Designing a nanobody against a SWIM-type domain-containing protein

A glutamate on an acidic helix is the landmark of this site, and the starting nanobody reaches for it from both its CDR2 and CDR3 loops. The target is a SWIM-type domain-containing protein from Sulfolobaceae, possibly just one domain of it. None of these binders has been made or tested, and all structures and binding effects are predictions.

Target: MKRGWLFDFGKNIREEIDDGRASRGREYVRNGAVRKIEINPGKIAAQVSGTKLYDVNIYGNTLSEEDKRKVINIINKKGYLSSLLSYKFPTSIIDDLDEEGIELIPRNLSYECTCPDYQRPCKHIYAVYLTAYDIISNNPLLLFKFLGINKEELIYEKGQKIMQEISVKDFQRKYEFPSIKFVNAKPWNKFGNDKEVVKHMYMLIMKTAERKIDELK

Starting nanobody: QVQLQESGGGLVQPGGSLRLSCAASGFTDSLRVMGWFRQAPGKEREFVAASYLLSGRTNYADSVKGRFTISTDNAKNTVYLQMNSLNSGDTAVYYCAAAEILRGRPYNPNAYEYWGQGTQVTVSS

A model of the two together, with the target as the first chain:
Amino acid sequence: MKRGWLFDFGKNIREEIDDGRASRGREYVRNGAVRKIEINPGKIAAQVSGTKLYDVNIYGNTLSEEDKRKVINIINKKGYLSSLLSYKFPTSIIDDLDEEGIELIPRNLSYECTCPDYQRPCKHIYAVYLTAYDIISNNPLLLFKFLGINKEELIYEKGQKIMQEISVKDFQRKYEFPSIKFVNAKPWNKFGNDKEVVKHMYMLIMKTAERKIDELK
Amino acid sequence: QVQLQESGGGLVQPGGSLRLSCAASGFTDSLRVMGWFRQAPGKEREFVAASYLLSGRTNYADSVKGRFTISTDNAKNTVYLQMNSLNSGDTAVYYCAAAEILRGRPYNPNAYEYWGQGTQVTVSS
């Protein structure tokens, strides 16, 4: 496990698993045995192909409404949203939230698996954990979803500000902005509305920026 | 779990310089903040400086700002305190502190989880 901004995520799972099960869990990941992984508020759910098909769930606490507002306010005040939309994690956000008493990177997660192994975490839980870790590492917005922050809450205020700035300069040049899909973004989950909102916001911003650059050549 | 070992204390003349070191050992991979506090005889333990290990952010007490510099070597899990332009008010036992999660402000000693044994710094004419 590479040390980085997400290192503490679910670290109890890494500390609790024995070396043998950890090795087998990594093999499951390499062989593509983790399937249908979904990251939702407070829950990561997946299926793992072993002797049979096993259901794995990993649970964490979602933020209170008060803490969600503090997180959203800091993201907006410090300008972190653009980095997060570019799939880059601004590590100072962790320090900002620690000072507010908010654990952004949850260290202790609970888990369950339908497999018959007596030991927990089993290799299936570990395989799902590693897969979720990798997915979140590559798309930090999924961490906020896991903590219970709706995409609309996170993006609405910043998106309105960006749209306002763009419409004053770029959209008022009688340019009809096409319906844009977020073509190469990793899907957050199967919830089309949230995914489509983020895709539309991101693609609109990127398309407008590219067009402005072309016009300035 | 995490042990902190200070070094570099000693006797120094006013206007002199001294460099303190604090090495962290044990399960250090999750440390987020390391810092320095000091306590003069008969006084409360007071904040000196802190460094956030992920972001590189630093904080200083007003009384040492501009004279002291905190720095880190993350590969060695070590924090340093370079102390310049020392005066008699800097005489104290200096304690290293660390936290995996800083619960509150960096100047609050109750926010820190781990403490060293302290090293004496004496500034005398």

Numbering runs sequentially along each chain, with no antibody scheme. That glutamate is the target's Glu99, and its helix also carries Asp95, Asp96, Asp98 and Glu100. The nanobody's CDR1 meets another helix, at the target's Asp8 and Lys11. Each variant adds mutations to the running best and is compared with it.

R105K, in CDR3, is predicted to improve binding. Lysine keeps the salt bridge that arginine makes with the target's Glu99, so the contacts don't explain the gain. Lys105 joins the running best.

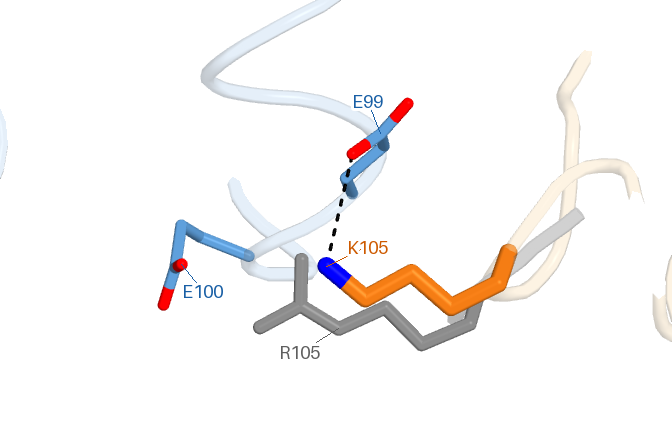
R105K beside the target's Glu99 and Glu100, with the old side chain gray, the new one orange and target residues blue. The close-ups each come from a single predicted structure, whose polar contacts are dashed; the text counts only contacts that most of the models share.

D29N in CDR1 with Y52D in CDR2 is expected to hurt badly. Before the change, the binder's Asp29 rests on the target's Phe7, while its Tyr52 lies against Asp95 and hydrogen-bonds to Glu99. The variant has no reliable placement on the target. A carboxylate facing those acids is a plausible culprit, though the mutations aren't separated.

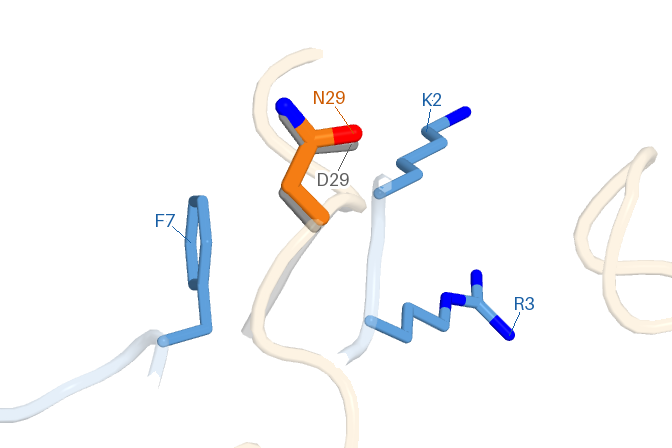
D29N laid onto the earlier pose, near the target's Lys2, Arg3 and Phe7.

With D29E and S30I, both in CDR1, the modelled interaction gets much weaker. Isoleucine cannot make the hydrogen bonds that the binder's Ser30 forms with the target's Asp8 and Lys11, and glutamate lengthens the side chain by Phe7. Either could matter, and the new pose is too uncertain to say.

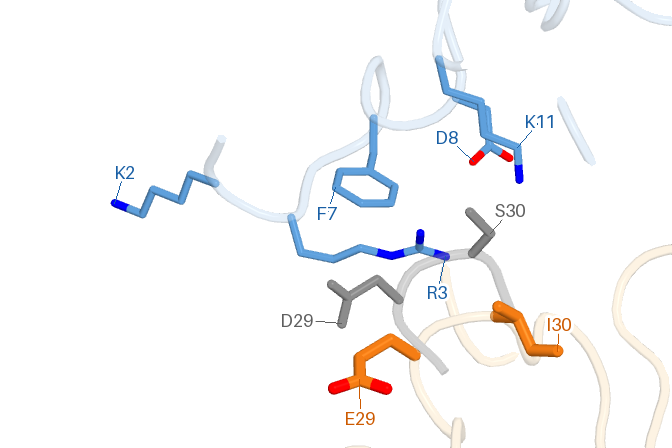
S30I and D29E near the target's Arg3, Phe7, Asp8 and Lys11.

L102G, in CDR3, is predicted to impair binding. The leucine only grazes the target's Asp98, and the variant settles into no dependable pose, so the contacts offer little explanation.

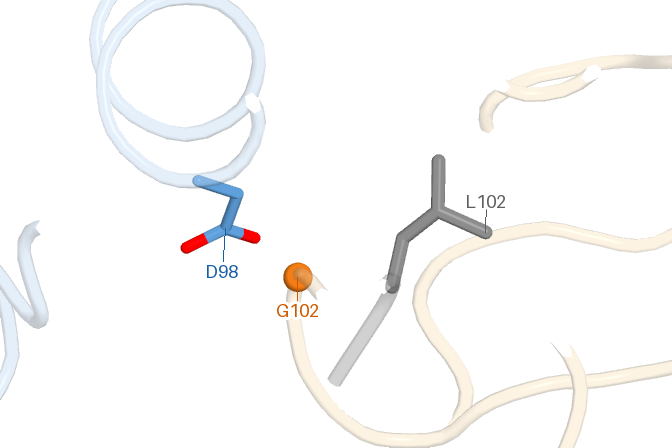
L102G laid onto the earlier pose, beside the target's Asp98.

S30R is expected to hurt. The binder's arginine forms a salt bridge with the target's Glu15, but gives up serine's hydrogen bonds and puts a positive charge near Lys11. The binder's Glu100 also loses its salt bridge to the target's Arg107. In this setting the trade appears unfavorable.

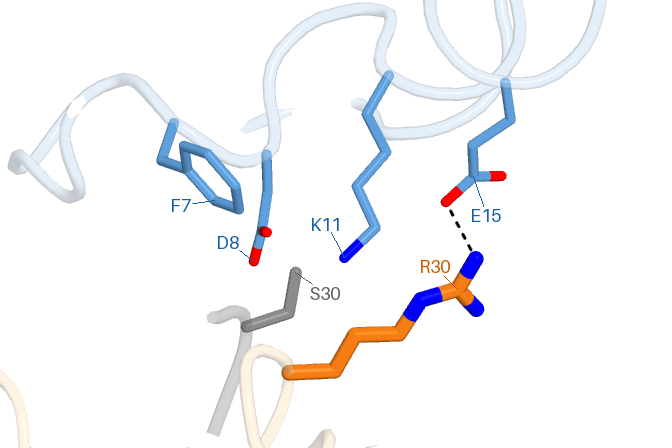
S30R among the target's Phe7, Asp8, Lys11 and Glu15.

Combining D29S and L31F in CDR1 with G104L and P106I in CDR3 weakens the modelled interaction. Beyond Asp29's contact with the target's Phe7, little direct contact is at stake: the binder's Leu31 brushes Arg3, and its Gly104 and Pro106 brush Glu99. Replacing glycine and proline may reshape the loop, but without a trustworthy pose that is a guess.

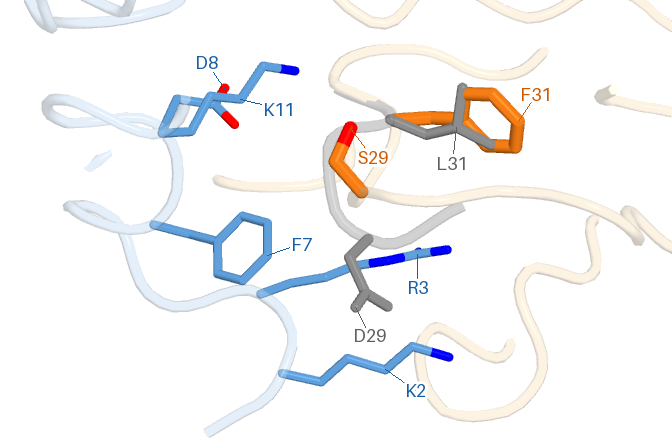
D29S and L31F laid onto the earlier pose, near the target's Arg3, Phe7, Asp8 and Lys11.

D29G with I101G is expected to help. The binder's Asp29 and Ile101 lean on the target's Phe7 and Arg107 respectively, whereas the glycines make only glancing contact. Nearby, the binder's Phe27 now meets the target's Met1, and its Ser30 gains contact with Arg3 and a backbone hydrogen bond to Asp8 while letting go of Lys11. Smaller residues may let the loops settle differently, though neither can take the credit alone. Both carry forward.

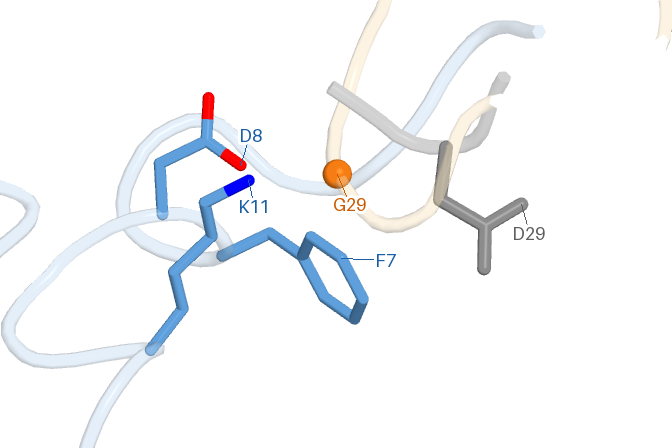
D29G near the target's Phe7, Asp8 and Lys11, with the old binder laid onto the new pose.

Y52I and L53K in CDR2, together with L102F and G104H in CDR3, are predicted to impair binding severely. Isoleucine lacks Tyr52's hydroxyl for the target's Glu99, and lysine puts a charge where Leu53 lies against the target's Met1. The CDR3 mutations add bulk beside the target's Asp98 and Glu99. No convincing pose emerges to tell these effects apart.

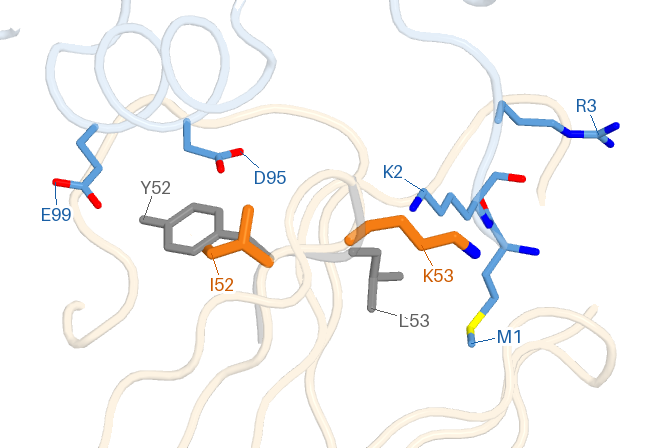
Y52I and L53K laid onto the earlier pose, near the target's Met1, Arg3, Asp95 and Glu99.

S55T, in CDR2, makes the modelled interaction weaker. Like serine, threonine touches the target's Thr91 and Ser92 and hydrogen-bonds to Asp95, so nothing local explains the drop. Farther away, CDR1 loses contact with the target's Met1 and Arg3.

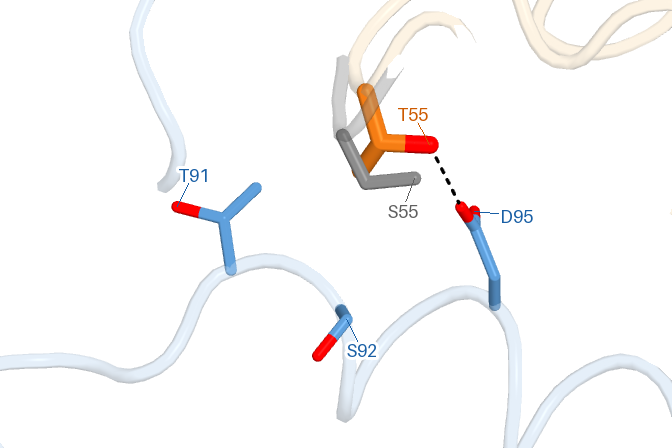
S55T against the target's Thr91, Ser92 and Asp95.

Paired on the current running best, S30R and L102G are expected to hurt. The binder's Gly102 gains a backbone hydrogen bond to the target's Asp98. Its Arg30 keeps the backbone bond to Asp8 but loses serine's side-chain bond and the contact with Arg3. The binder's Arg57 also ends up near the target's Lys78, a like charge.

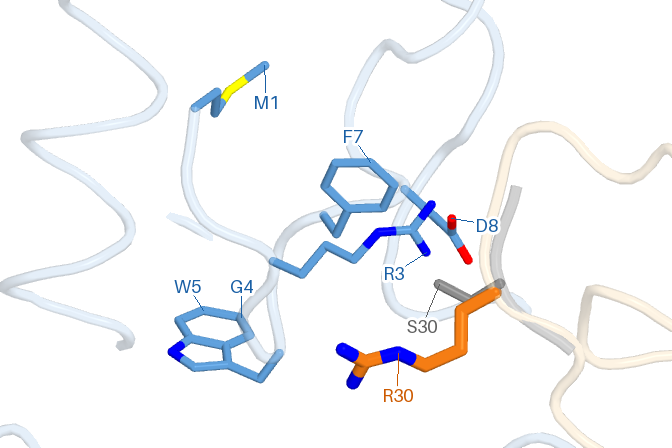
S30R near the target's Arg3, Gly4, Phe7 and Asp8.

S30R alone on this background is predicted to impair binding. The arginine lies on the target's Phe7 and hydrogen-bonds to the backbone of Gly4, but it leaves Asp8 and approaches the positive Arg3. The binder's Phe27, Met34 and Leu53 all lose the target's Met1. These losses seem to outweigh the new contacts.

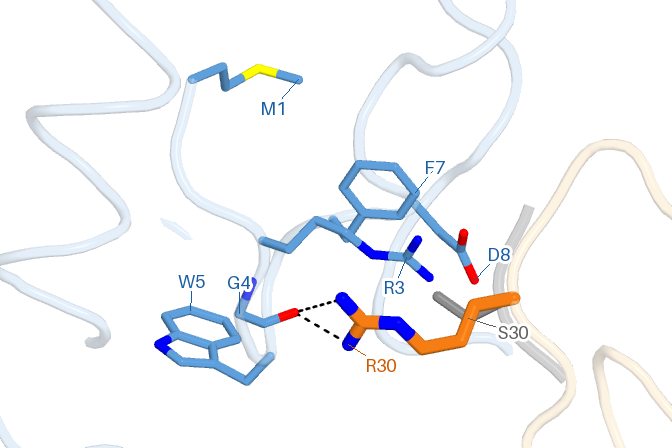
S30R beside the target's Met1, Arg3, Gly4, Phe7 and Asp8.

With Y52F, the modelled interaction gets weaker. The ring still sits on the target's Asp95, but without its hydroxyl it rests against Glu99 with no hydrogen bond. This suggests that position 52 needs a polar partner for that carboxylate.

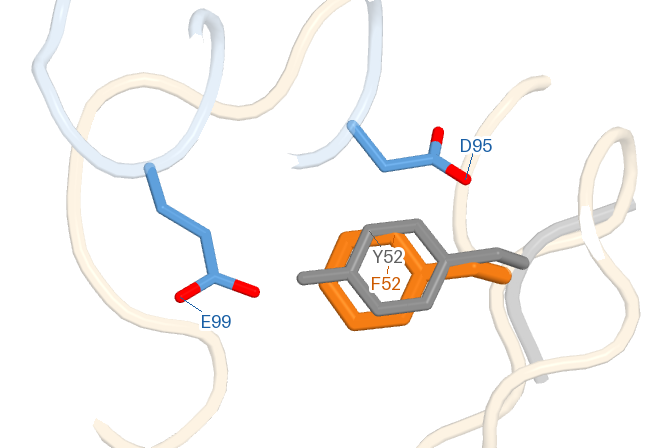
Y52F against the target's Asp95 and Glu99.

S30R, Y52K, S55T and L102G together are predicted to improve binding. The binder's Lys52 keeps the contact with the target's Asp95 and replaces tyrosine's hydrogen bond to Glu99 with a salt bridge. Arg30 hydrogen-bonds to the backbone of the target's Arg3 and Gly4, Thr55 keeps the bond to Asp95, and Gly102 bonds through its backbone to Asp98. The binder's Arg57 also gains a salt bridge to Glu99.

Lysine is the only newcomer, and the other mutations are each expected to hurt alone. Its charge suits the acidic helix, but it is never tried by itself, so the gain belongs to the combination. All four enter the running best.

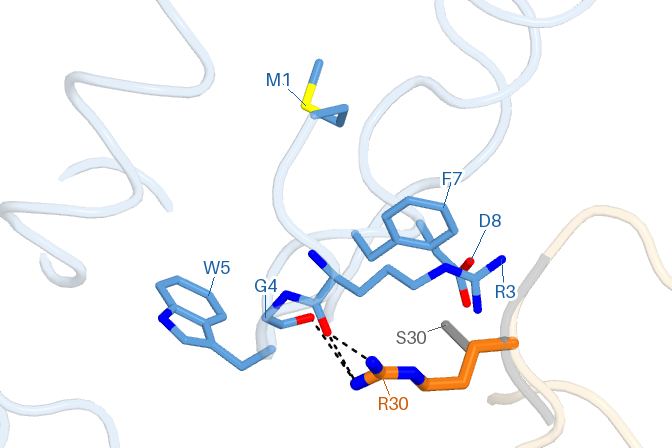
S30R beside the target's Arg3, Gly4, Trp5 and Asp8.

R32P, in CDR1, is expected to hurt badly. The binder's Arg32 forms salt bridges with the target's Asp8 and Asp98 and lies against Ile94, tying CDR1 to both helices. Proline makes no lasting contact with the target, and may also distort the loop.

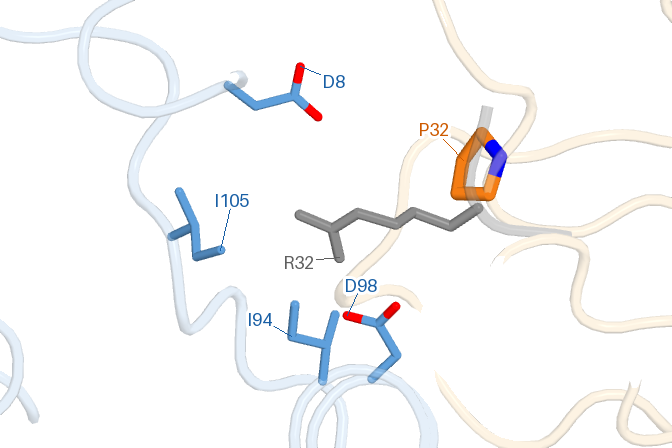
R32P near the target's Asp8, Ile94, Asp98 and Ile105.

R32G also leaves the modelled interaction far weaker. Glycine loses the same contacts without imposing a rigid ring. That points to the missing arginine side chain as the likely cause in both variants.

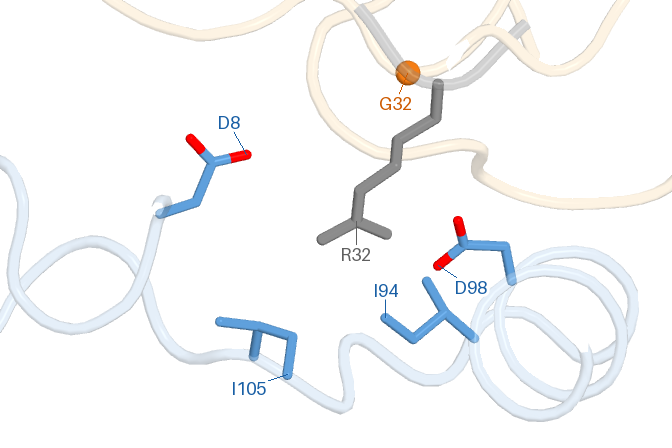
R32G among the target's Asp8, Ile94, Asp98 and Ile105.

G29D is expected to help. Where glycine only skims the target's Asp8 and Lys11, aspartate forms a salt bridge with Lys11, which apparently outweighs its closeness to the negative Glu15. This restores the starting residue with a new partner, since it originally rested on Phe7. The binder's Arg30 shifts toward the target's Arg107, and its Arg32 leaves Ile94 but keeps its salt bridges. Asp29 is kept.

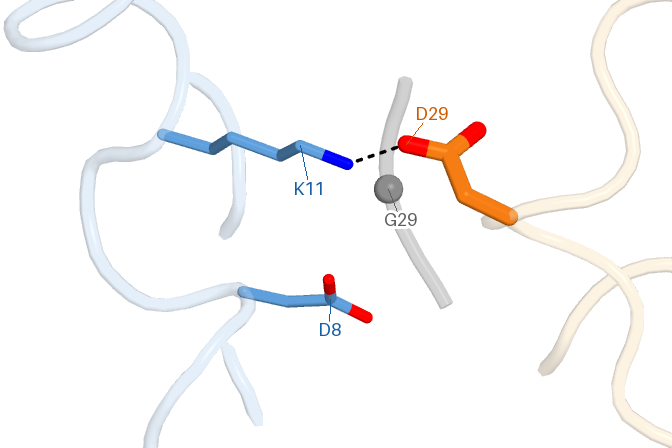
G29D beside the target's Asp8 and Lys11.

That variant is the best overall, with a confidently modelled interface and far better predicted binding than the start. It carries S30R, Y52K, S55T, I101G, L102G and R105K.

Final nanobody: QVQLQESGGGLVQPGGSLRLSCAASGFTDRLRVMGWFRQAPGKEREFVAASKLLTGRTNYADSVKGRFTISTDNAKNTVYLQMNSLNSGDTAVYYCAAAEGGRGKPYNPNAYEYWGQGTQVTVSS

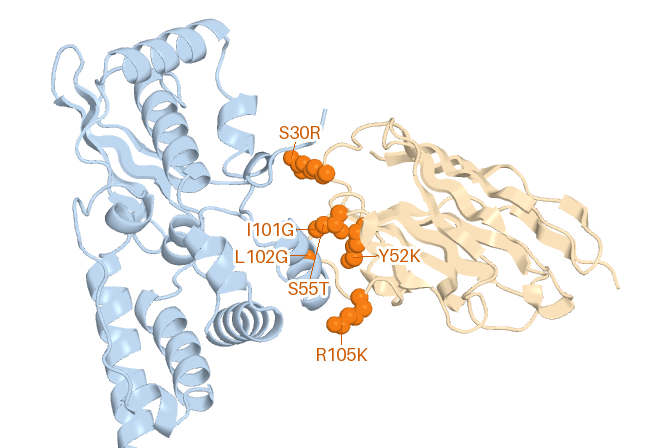
The final complex, with the target pale blue, the binder pale orange and side chains that differ from the start as orange spheres.

The predictions favor a binder that meets this target's acids with positive side chains. The clearest case is arginine at binder position 32, spanning the target's Asp8 and Asp98. Along the acidic helix, the favored design has Lys52 paired with Glu99, Arg57 with Asp96 and Glu99, and Lys105 with the target's Glu100. A hydroxyl at binder position 55 serves Asp95, and Leu54 covers the target's Thr91 and Ile94. Glycines at binder positions 102 and 104 offer their backbones to Asp98, while an aspartate at 29 answers the target's Lys11.

The predictions argue against removing Arg32 or leaving position 52 without a hydrogen-bond donor, and, less certainly, against an acid at 52 or bulk at 104. Arg30, Thr55 and Gly102 are favored only in the combination that includes Lys52, and should not be treated as improvements on their own.